Nanobody mutations against a THUMP domain

The target is the THUMP domain of a probable tRNA sulfurtransferase from Lacticaseibacillus casei: DQVMARLSQVFGIQNFSPSIAVEKDMDKVHAVALQLMNETAPKGISYKVNTRRSDHDFALDTNAMNLDLGDYLTDKRPDLVVKMHQPDMILRVEVRREAIYLSTKT

The starting nanobody is: ELQLVESGGGLVQAGGSLTVSCAASGFTISDYYMHWSRQAPGKERELVATILRRGSTNYADTVKGRFTISRDNAKNTLYLQMNSLKPEDTAMYYCARIDGRNGNKAYWGQGTQVTVSG

A model of the two together, with the target as the first chain:
């Protein structure tokens, strides 16, 4: 049931393809992040969370976002390996005023 | 009724230590992201430390290695242990609750003054 979170599908066509727009509710952000990693990250691969913020009024800063999502994903996908240098995959997070955009890149 | 009450501030000598506390009522602190921020006279408020819902902590570079954020869930209280204090740590210290929902709105306490002399 953890993947029953409603995905809000809007292609944020900037430097990420494909991107998923998520409302600014960290429970929903967690759910979409997990679903995206389940769909795109093979068992045991290395990854990192890379957050950028154009909304500087958002209460969680870049490091806090990276830590929060990393903590969540480590709990839900303990097979994944966090690797800051040359990971197999990057979970990209962009915090904008209207939404938080999530995507993966290999 | 939601309340955040900071206490424990005071005058301390440079190199000294001090713990400030934030007693919370009307909500459970472990359900939220919690912050300490500070504001010195004539300066903008700056984030000092964050404790995340799962317990991970994050610090501003200016306090890393000297300050420790923690919480006591049984007392519903947030703490900031400040060691190796410097005159530039002088500020009003505020705790804040960050909802994590509803656009991450923040609720602030009234603050407790920390003054570092010497």
């Amino acid at each position: 049931d953890q993947v029953m979170a409603r995905l809000s599908q809007v292609f944020g066509i900037q430097n990420f393809s494909p991107s998923i727009a998520v409302e600014k509710d960290m429970d929903k952000v967690h759910a979409v992040a997990l679903q995206l990693m389940n769909e795109t990250a093979p068992k045991g691969i290395s990854y990192k969370v890379n957050t950028r913020r154009s909304d500087h009024d958002f209460a969680l800063d870049t490091n806090a976002m990276n830590l929060d999502l990393g903590d969540y994903l480590t709990d839900k996908r303990p097979d994944l390996v966090v690797k800051m240098h040359q990971p197999d995959m990057i979970l990209r997070v962009e915090v904008r005023r209207e939404a938080i955009y999530l995507s993966t890149k290999t | 009724e939601l309340q955040l009450v900071e206490s424990g501030g005071g005058l301390v000598q440079a190199g000294g230590s001090l713990t400030v506390s934030c007693a919370a009522s009307g909500f459970t602190i472990s359900d939220y992201y919690m912050h300490w921020s500070r504001q010195a006279p004539g300066k903008e408020r700056e984030l000092v430390a964050t404790i995340l819902r799962r317990g991970s902590t994050n610090y501003a570079d200016t306090v890393k290695g000297r300050f420790t954020i923690s919480r006591d869930n049984a007392k519903n209280t947030l703490y900031l242990q400040m060691n190796s204090l410097k005159p530039e740590d002088t500020a009003m210290y505020y705790c804040a609750r960050i909802d994590g929902r509803n656009g991450n709105k923040a609720y602030w306490g009234q603050g407790t003054q920390v003054t570092v002399s010497g």

The target site is rich in aspartates. Its helices present Asp27, Asp68, Asp71 and Asp75 alongside Met26, Leu67 and Tyr72, while its loops supply Lys24, Asp25 and much of the stretch from Asp55 to Asp61.

All structures and outcomes here are computed predictions, not laboratory measurements. Numbering runs sequentially along each chain rather than following an antibody scheme. Each step mutates the template, the best nanobody so far, and is compared with it. Mutations carry forward only where stated.

Step 1. His35 in CDR1 has no consistent contact with the target. What does His35→Leu do? Result: Predicted binding is weaker. Leucine finds no lasting partner either, and binder Asn58 loses its hydrogen bond to target Asp61, so the effect may be indirect.

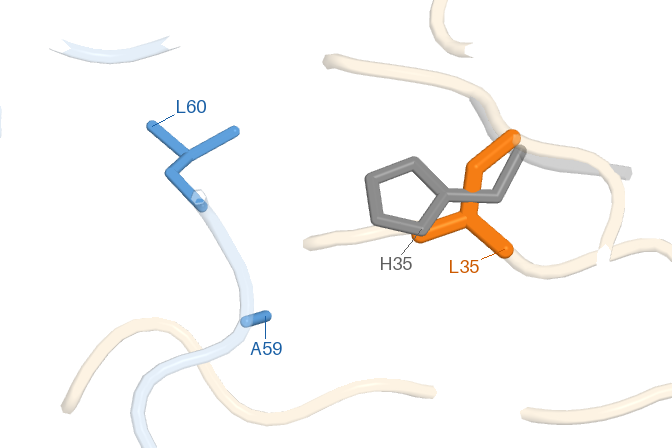
His35→Leu, with the old side chain in gray, the new one in orange, and target Ala59 and Leu60 in blue. In every panel, a dashed line is a polar contact in that particular model; the discussion ignores those that don't recur across predictions.

Step 2. Ser56 in CDR2 hydrogen-bonds to target Asp71. How does Ser56→Pro fare? Result: The mutation is expected to hurt. Proline rests against target Leu67 and Asp71 but has no hydroxyl to donate the bond, a likely cost. Binder Arg54 shifts its contacts, and Asn58 releases target Asp61.

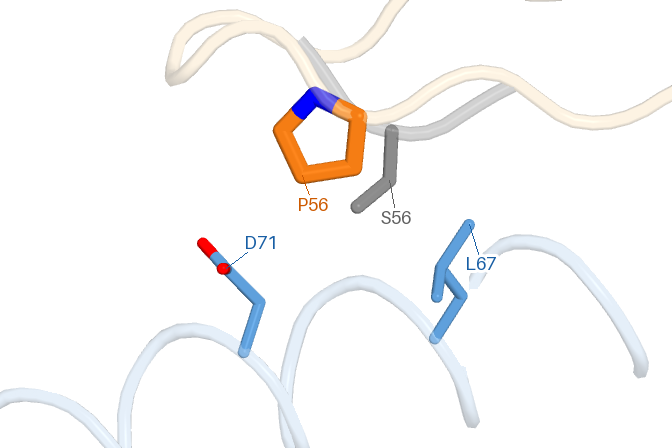
Ser56→Pro beside target Leu67 and Asp71.

Step 3. Asn58 in CDR2 hydrogen-bonds to target Asp61, while Arg101 in CDR3 lies against target Asp25 and forms a salt bridge with Asp27. What follows from Asn58→Tyr with Arg101→Lys? Result: Predicted affinity decreases. Tyrosine bonds to target Asn63 instead, and lysine keeps only the Asp25 contact. The two effects cannot be separated.

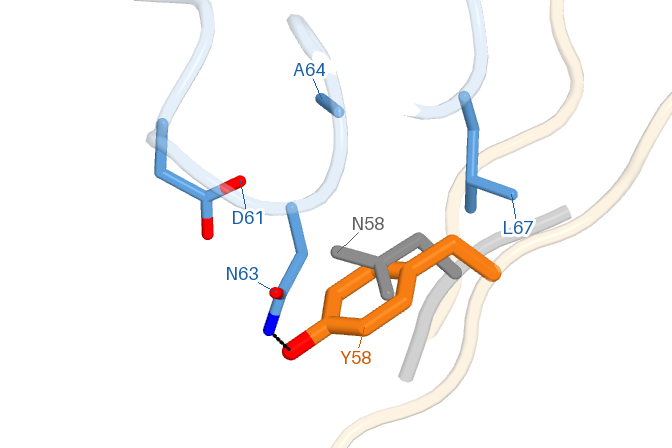
Asn58→Tyr with target Asp61, Asn63, Ala64 and Leu67.

Step 4. Tyr33 in CDR1 nestles against target Met26, Leu60 and Asp68, hydrogen-bonding to the last, and Asn104 in CDR3 touches target Phe58. What about Tyr33→Gly with Asn104→Asp? Result: Predicted binding is much weaker, and the nanobody cannot be placed reliably. Removing the ring, adding negative charge near an acidic surface, or both could be responsible.

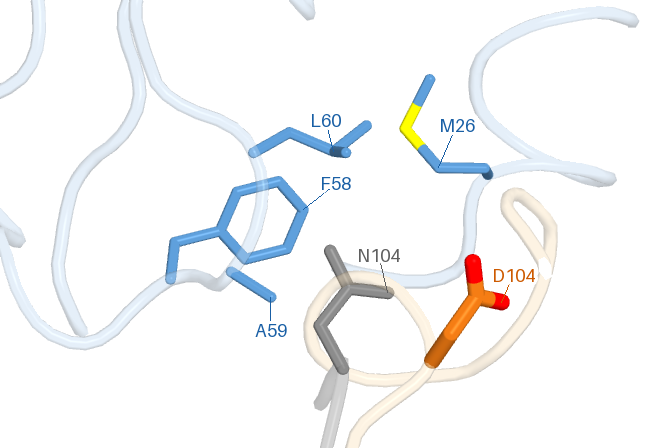
Asn104→Asp with target Met26, Phe58, Ala59 and Leu60.

Step 5. Leu52 in CDR2 sits against target Leu67 and Asp68, sharing the latter with binder Tyr33. How do Tyr33→Ser and Leu52→Ile fare together? Result: This variant is expected to be a far weaker binder, and its position on the target is uncertain. Serine is probably too short to reach the tyrosine's partners, though isoleucine's branching may also matter.

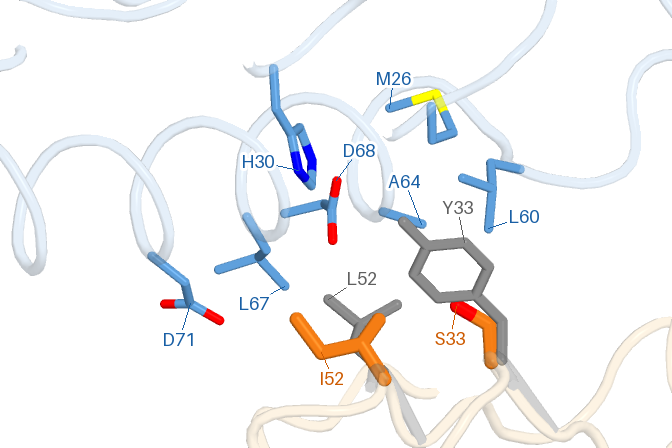
Tyr33→Ser and Leu52→Ile laid onto the earlier design's pose, near target Met26, Leu60, Leu67 and Asp68.

Step 6. Binder Arg101 contacts target Asp25 and pairs with Asp27. What does Arg101→Asn do? Result: Predicted affinity increases, and this becomes the template. Asparagine only grazes target Lys24 and Asp25, but hydrogen bonds appear between the backbones of binder Gly103 and target Ala59, and between binder Asn104 and target Asp55. The smaller residue may let CDR3 settle better.

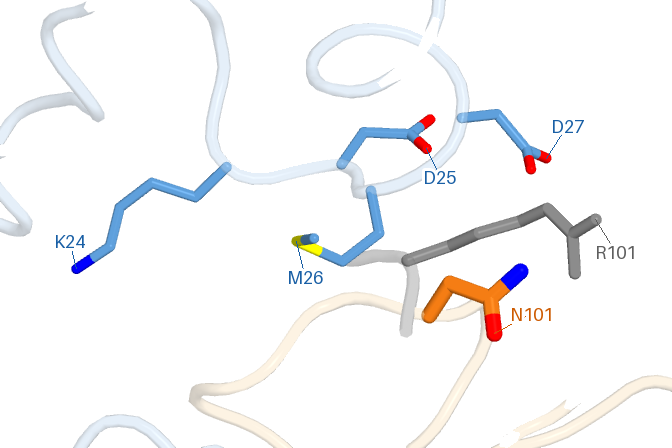
Arg101→Asn beside target Lys24, Asp25, Met26 and Asp27.

Step 7. Ser56→Gly removes the binder hydroxyl that bonds to target Asp71. What happens? Result: Predicted binding is weaker. Glycine merely brushes target Leu67 and Asp71, and as with proline, the missing hydrogen bond is the likely cause.

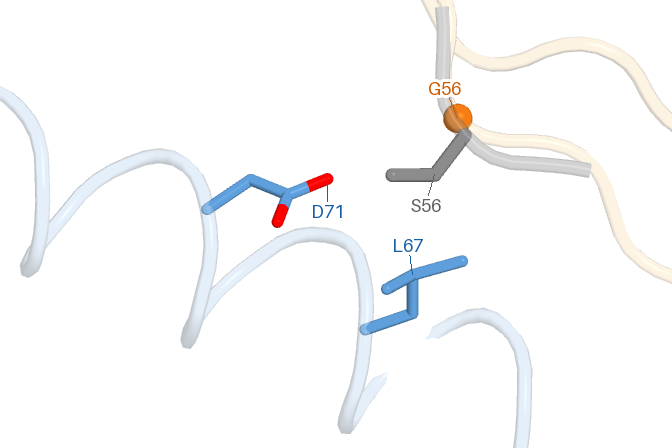
Ser56→Gly beside target Leu67 and Asp71.

Step 8. In this template, Arg53 in CDR2 forms a salt bridge with target Asp27 and a hydrogen bond with His30. How does Arg53→Lys compare? Result: Predicted affinity decreases sharply. Lysine keeps the salt bridge but not the His30 bond, suggesting that arginine's broad, hydrogen-bonding tip matters beyond its charge.

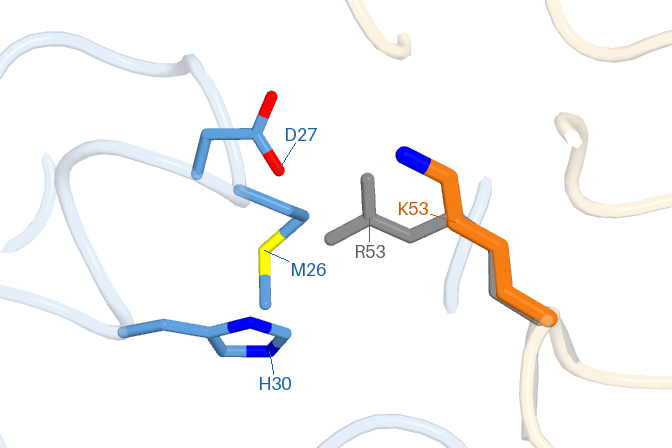
Arg53→Lys with target Met26, Asp27 and His30.

Step 9. Gly100 in CDR3 now makes only glancing contact with target Asp25. What comes of Gly100→Pro? Result: Predicted binding is stronger, and the mutation joins the template. Proline restores the starting design's backbone hydrogen bond to target Met26, and binder Asn101 bonds to target Asp25. The rigid ring probably steadies a suitable loop shape.

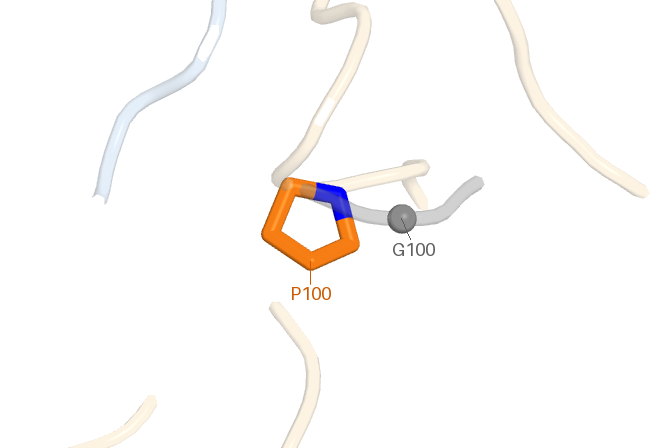
Gly100→Pro, with the old binder laid onto the new pose and no target residue near enough to draw.

Step 10. Ile29 in CDR1 has no regular target partner, while binder Asn58 bonds to target Asp61 and touches Asn63. What about Ile29→Val with Asn58→Tyr? Result: The pair is expected to hurt greatly. Valine makes no lasting contact, and tyrosine again trades the Asp61 bond for one to Asn63. That trade may be costly, but valine could also alter CDR1's internal packing.

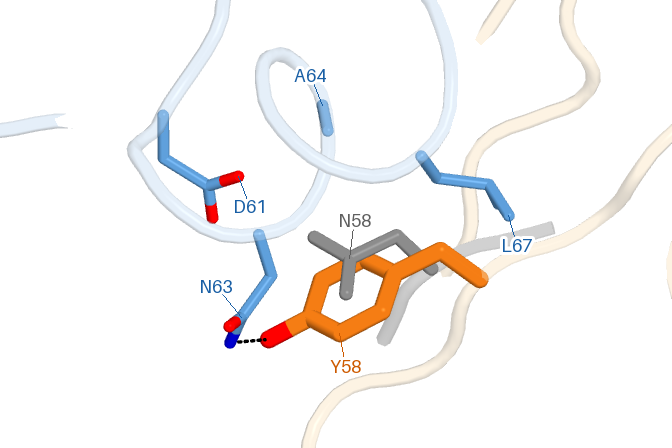
Asn58→Tyr among target Asp61, Asn63, Ala64 and Leu67.

Step 11. Binder Ser56 still bonds to target Asp71. What is the effect of Ser56→Tyr? Result: The variant is expected to be a weaker binder. Tyrosine leans on Asp71 without bonding, and binder Arg54 moves its salt bridge from target Asp75 to Asp71, leaving Tyr72. The new hydroxyl probably lies too far out to replace serine's.

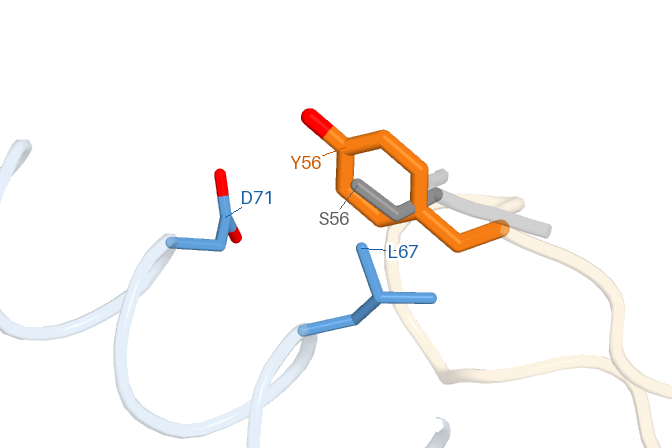
Ser56→Tyr beside target Leu67 and Asp71.

Step 12. Binder Arg53 pairs with target Asp27. What does Arg53→Glu do? Result: Predicted binding is far weaker, with no dependable model of the complex. Glutamate is probably repelled by the aspartate that arginine attracts.

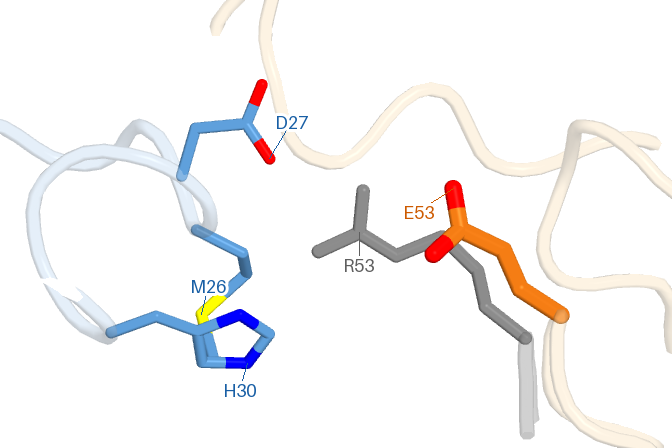
Arg53→Glu with target Met26, Asp27 and His30.

Step 13. Arg54 in CDR2 lies across target Asp71 and Tyr72 and pairs with Asp75, near the like-charged Lys76. Asn102 in CDR3 skims target Lys24. How do Arg54→Ala and Asn102→Tyr fare? Result: Predicted affinity decreases greatly. Alanine retains only the Asp71 contact, and tyrosine still skims Lys24. Binder Asn101 loses its hydrogen bond to target Asp25, and binder Gly103 and Asn104 lose theirs to Lys24, so both loops may contribute.

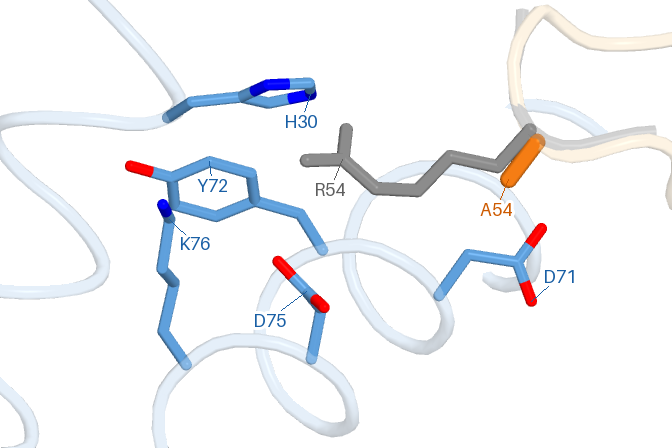
Arg54→Ala with target Asp71, Tyr72, Asp75 and Lys76.

Step 14. Arg53→Gly removes the binder side chain that pairs with target Asp27. What follows? Result: This is expected to be a much weaker binder, and no reliable bound arrangement emerges. Losing arginine appears costly even without repulsion, though added flexibility could play a part.

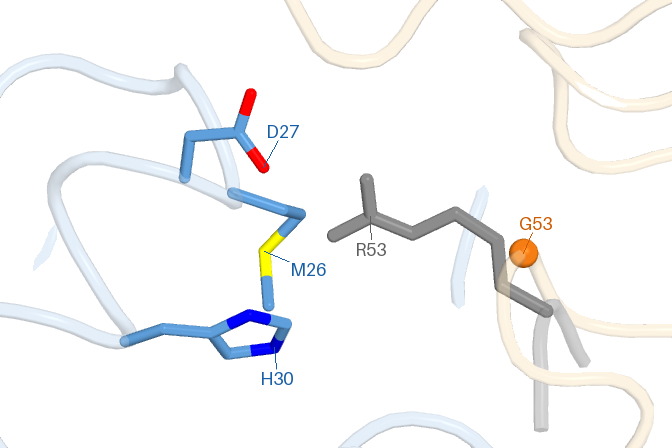
Arg53→Gly with target Met26, Asp27 and His30.

Step 15. Binder Asn102 lightly touches target Lys24. What does Asn102→Tyr do alone? Result: It is expected to hurt. The ring settles against Lys24, but the same CDR3 hydrogen bonds vanish as in step 13, probably outweighing that contact. The larger drop there suggests that Arg54→Ala has its own cost.

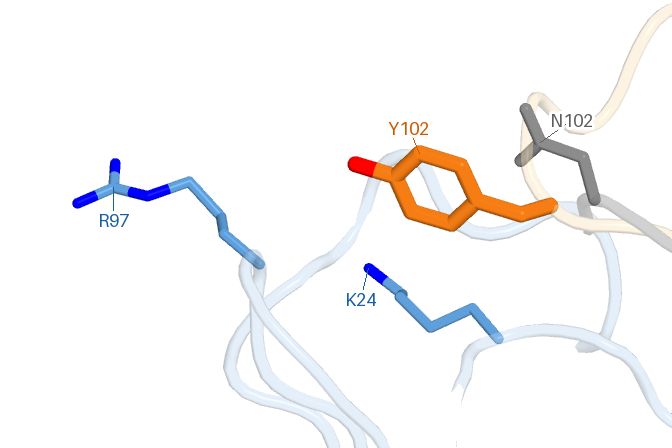
Asn102→Tyr near target Lys24 and Arg97.

Step 16. The backbone of Gly103 in CDR3 hydrogen-bonds to those of target Lys24 and Ala59. How does Gly103→Trp fare? Result: Predicted binding is much weaker. Tryptophan bonds to the Lys24 backbone and contacts target Met26, Phe58, Met65 and Ile100. However, the Ala59 bond disappears, and binder Asn104 loses target Lys24, Asp55 and Phe58. The bulky ring probably displaces the loop.

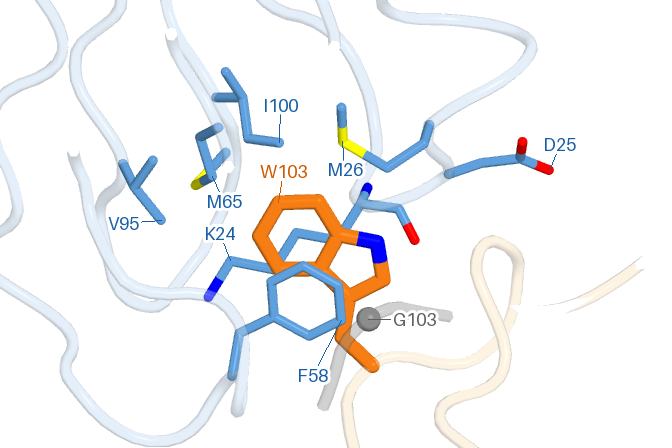
Gly103→Trp among target Lys24, Met26, Phe58, Met65 and Ile100.

Step 17. Binder Gly103 links to target Lys24 and Ala59, while Ala106, also in CDR3, has no persistent target contact. What about Gly103→Pro with Ala106→Tyr? Result: The pair is expected to help, and both mutations are kept. Proline retains the Ala59 backbone bond and fits against target Lys24 and Phe58, although it and binder Asn104 lack the earlier bonds to Lys24. Tyrosine covers Ala59, whose backbone also bonds to binder His35. Stiffening and added packing are both plausible reasons, and neither mutation can be credited alone.

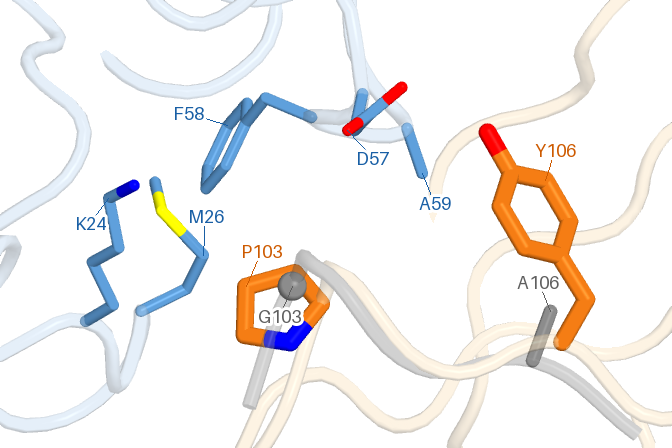
Gly103→Pro and Ala106→Tyr with target Lys24, Met26, Asp57, Phe58 and Ala59.

The best design carries Gly100→Pro, Arg101→Asn, Gly103→Pro and Ala106→Tyr, and its predicted binding is much stronger than the starting nanobody's, with a confidently modelled interface. Its sequence is: ELQLVESGGGLVQAGGSLTVSCAASGFTISDYYMHWSRQAPGKERELVATILRRGSTNYADTVKGRFTISRDNAKNTLYLQMNSLKPEDTAMYYCARIDPNNPNKYYWGQGTQVTVSG

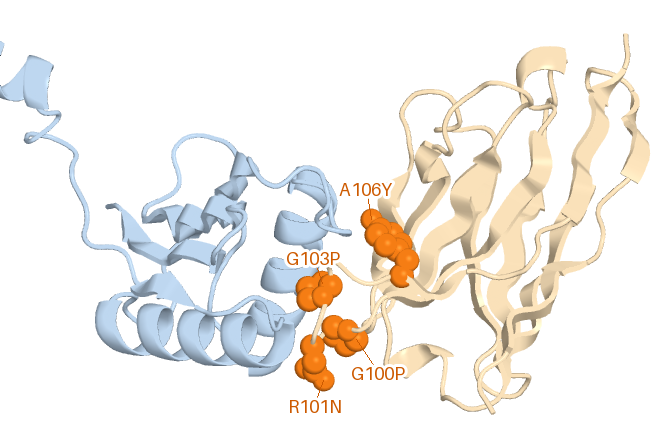
The whole final complex, with the target in pale blue, the binder in pale orange and side chains that differ from the start as orange spheres.

What does this target want from a binder? Along the acidic helices, the predictions favor binder Arg53 facing target Asp27, Arg54 reaching Asp75, and the small hydroxyl of Ser56 bonding to Asp71. Even lysine does not substitute at position 53. They also favor keeping binder His35 and, on the less direct evidence of paired mutations, aromatic Tyr33, hydrophobic Leu52 and polar Asn58.

Along the target's loops, the predictions favor a CDR3 that hydrogen-bonds through its backbone and short polar side chains: proline at 100, asparagine at 101, 102 and probably 104, and proline at 103 together with tyrosine at 106. They argue against removing or reversing the CDR2 charges, and against large aromatic residues at 56, 102 or 103, where added packing comes at the expense of hydrogen bonds.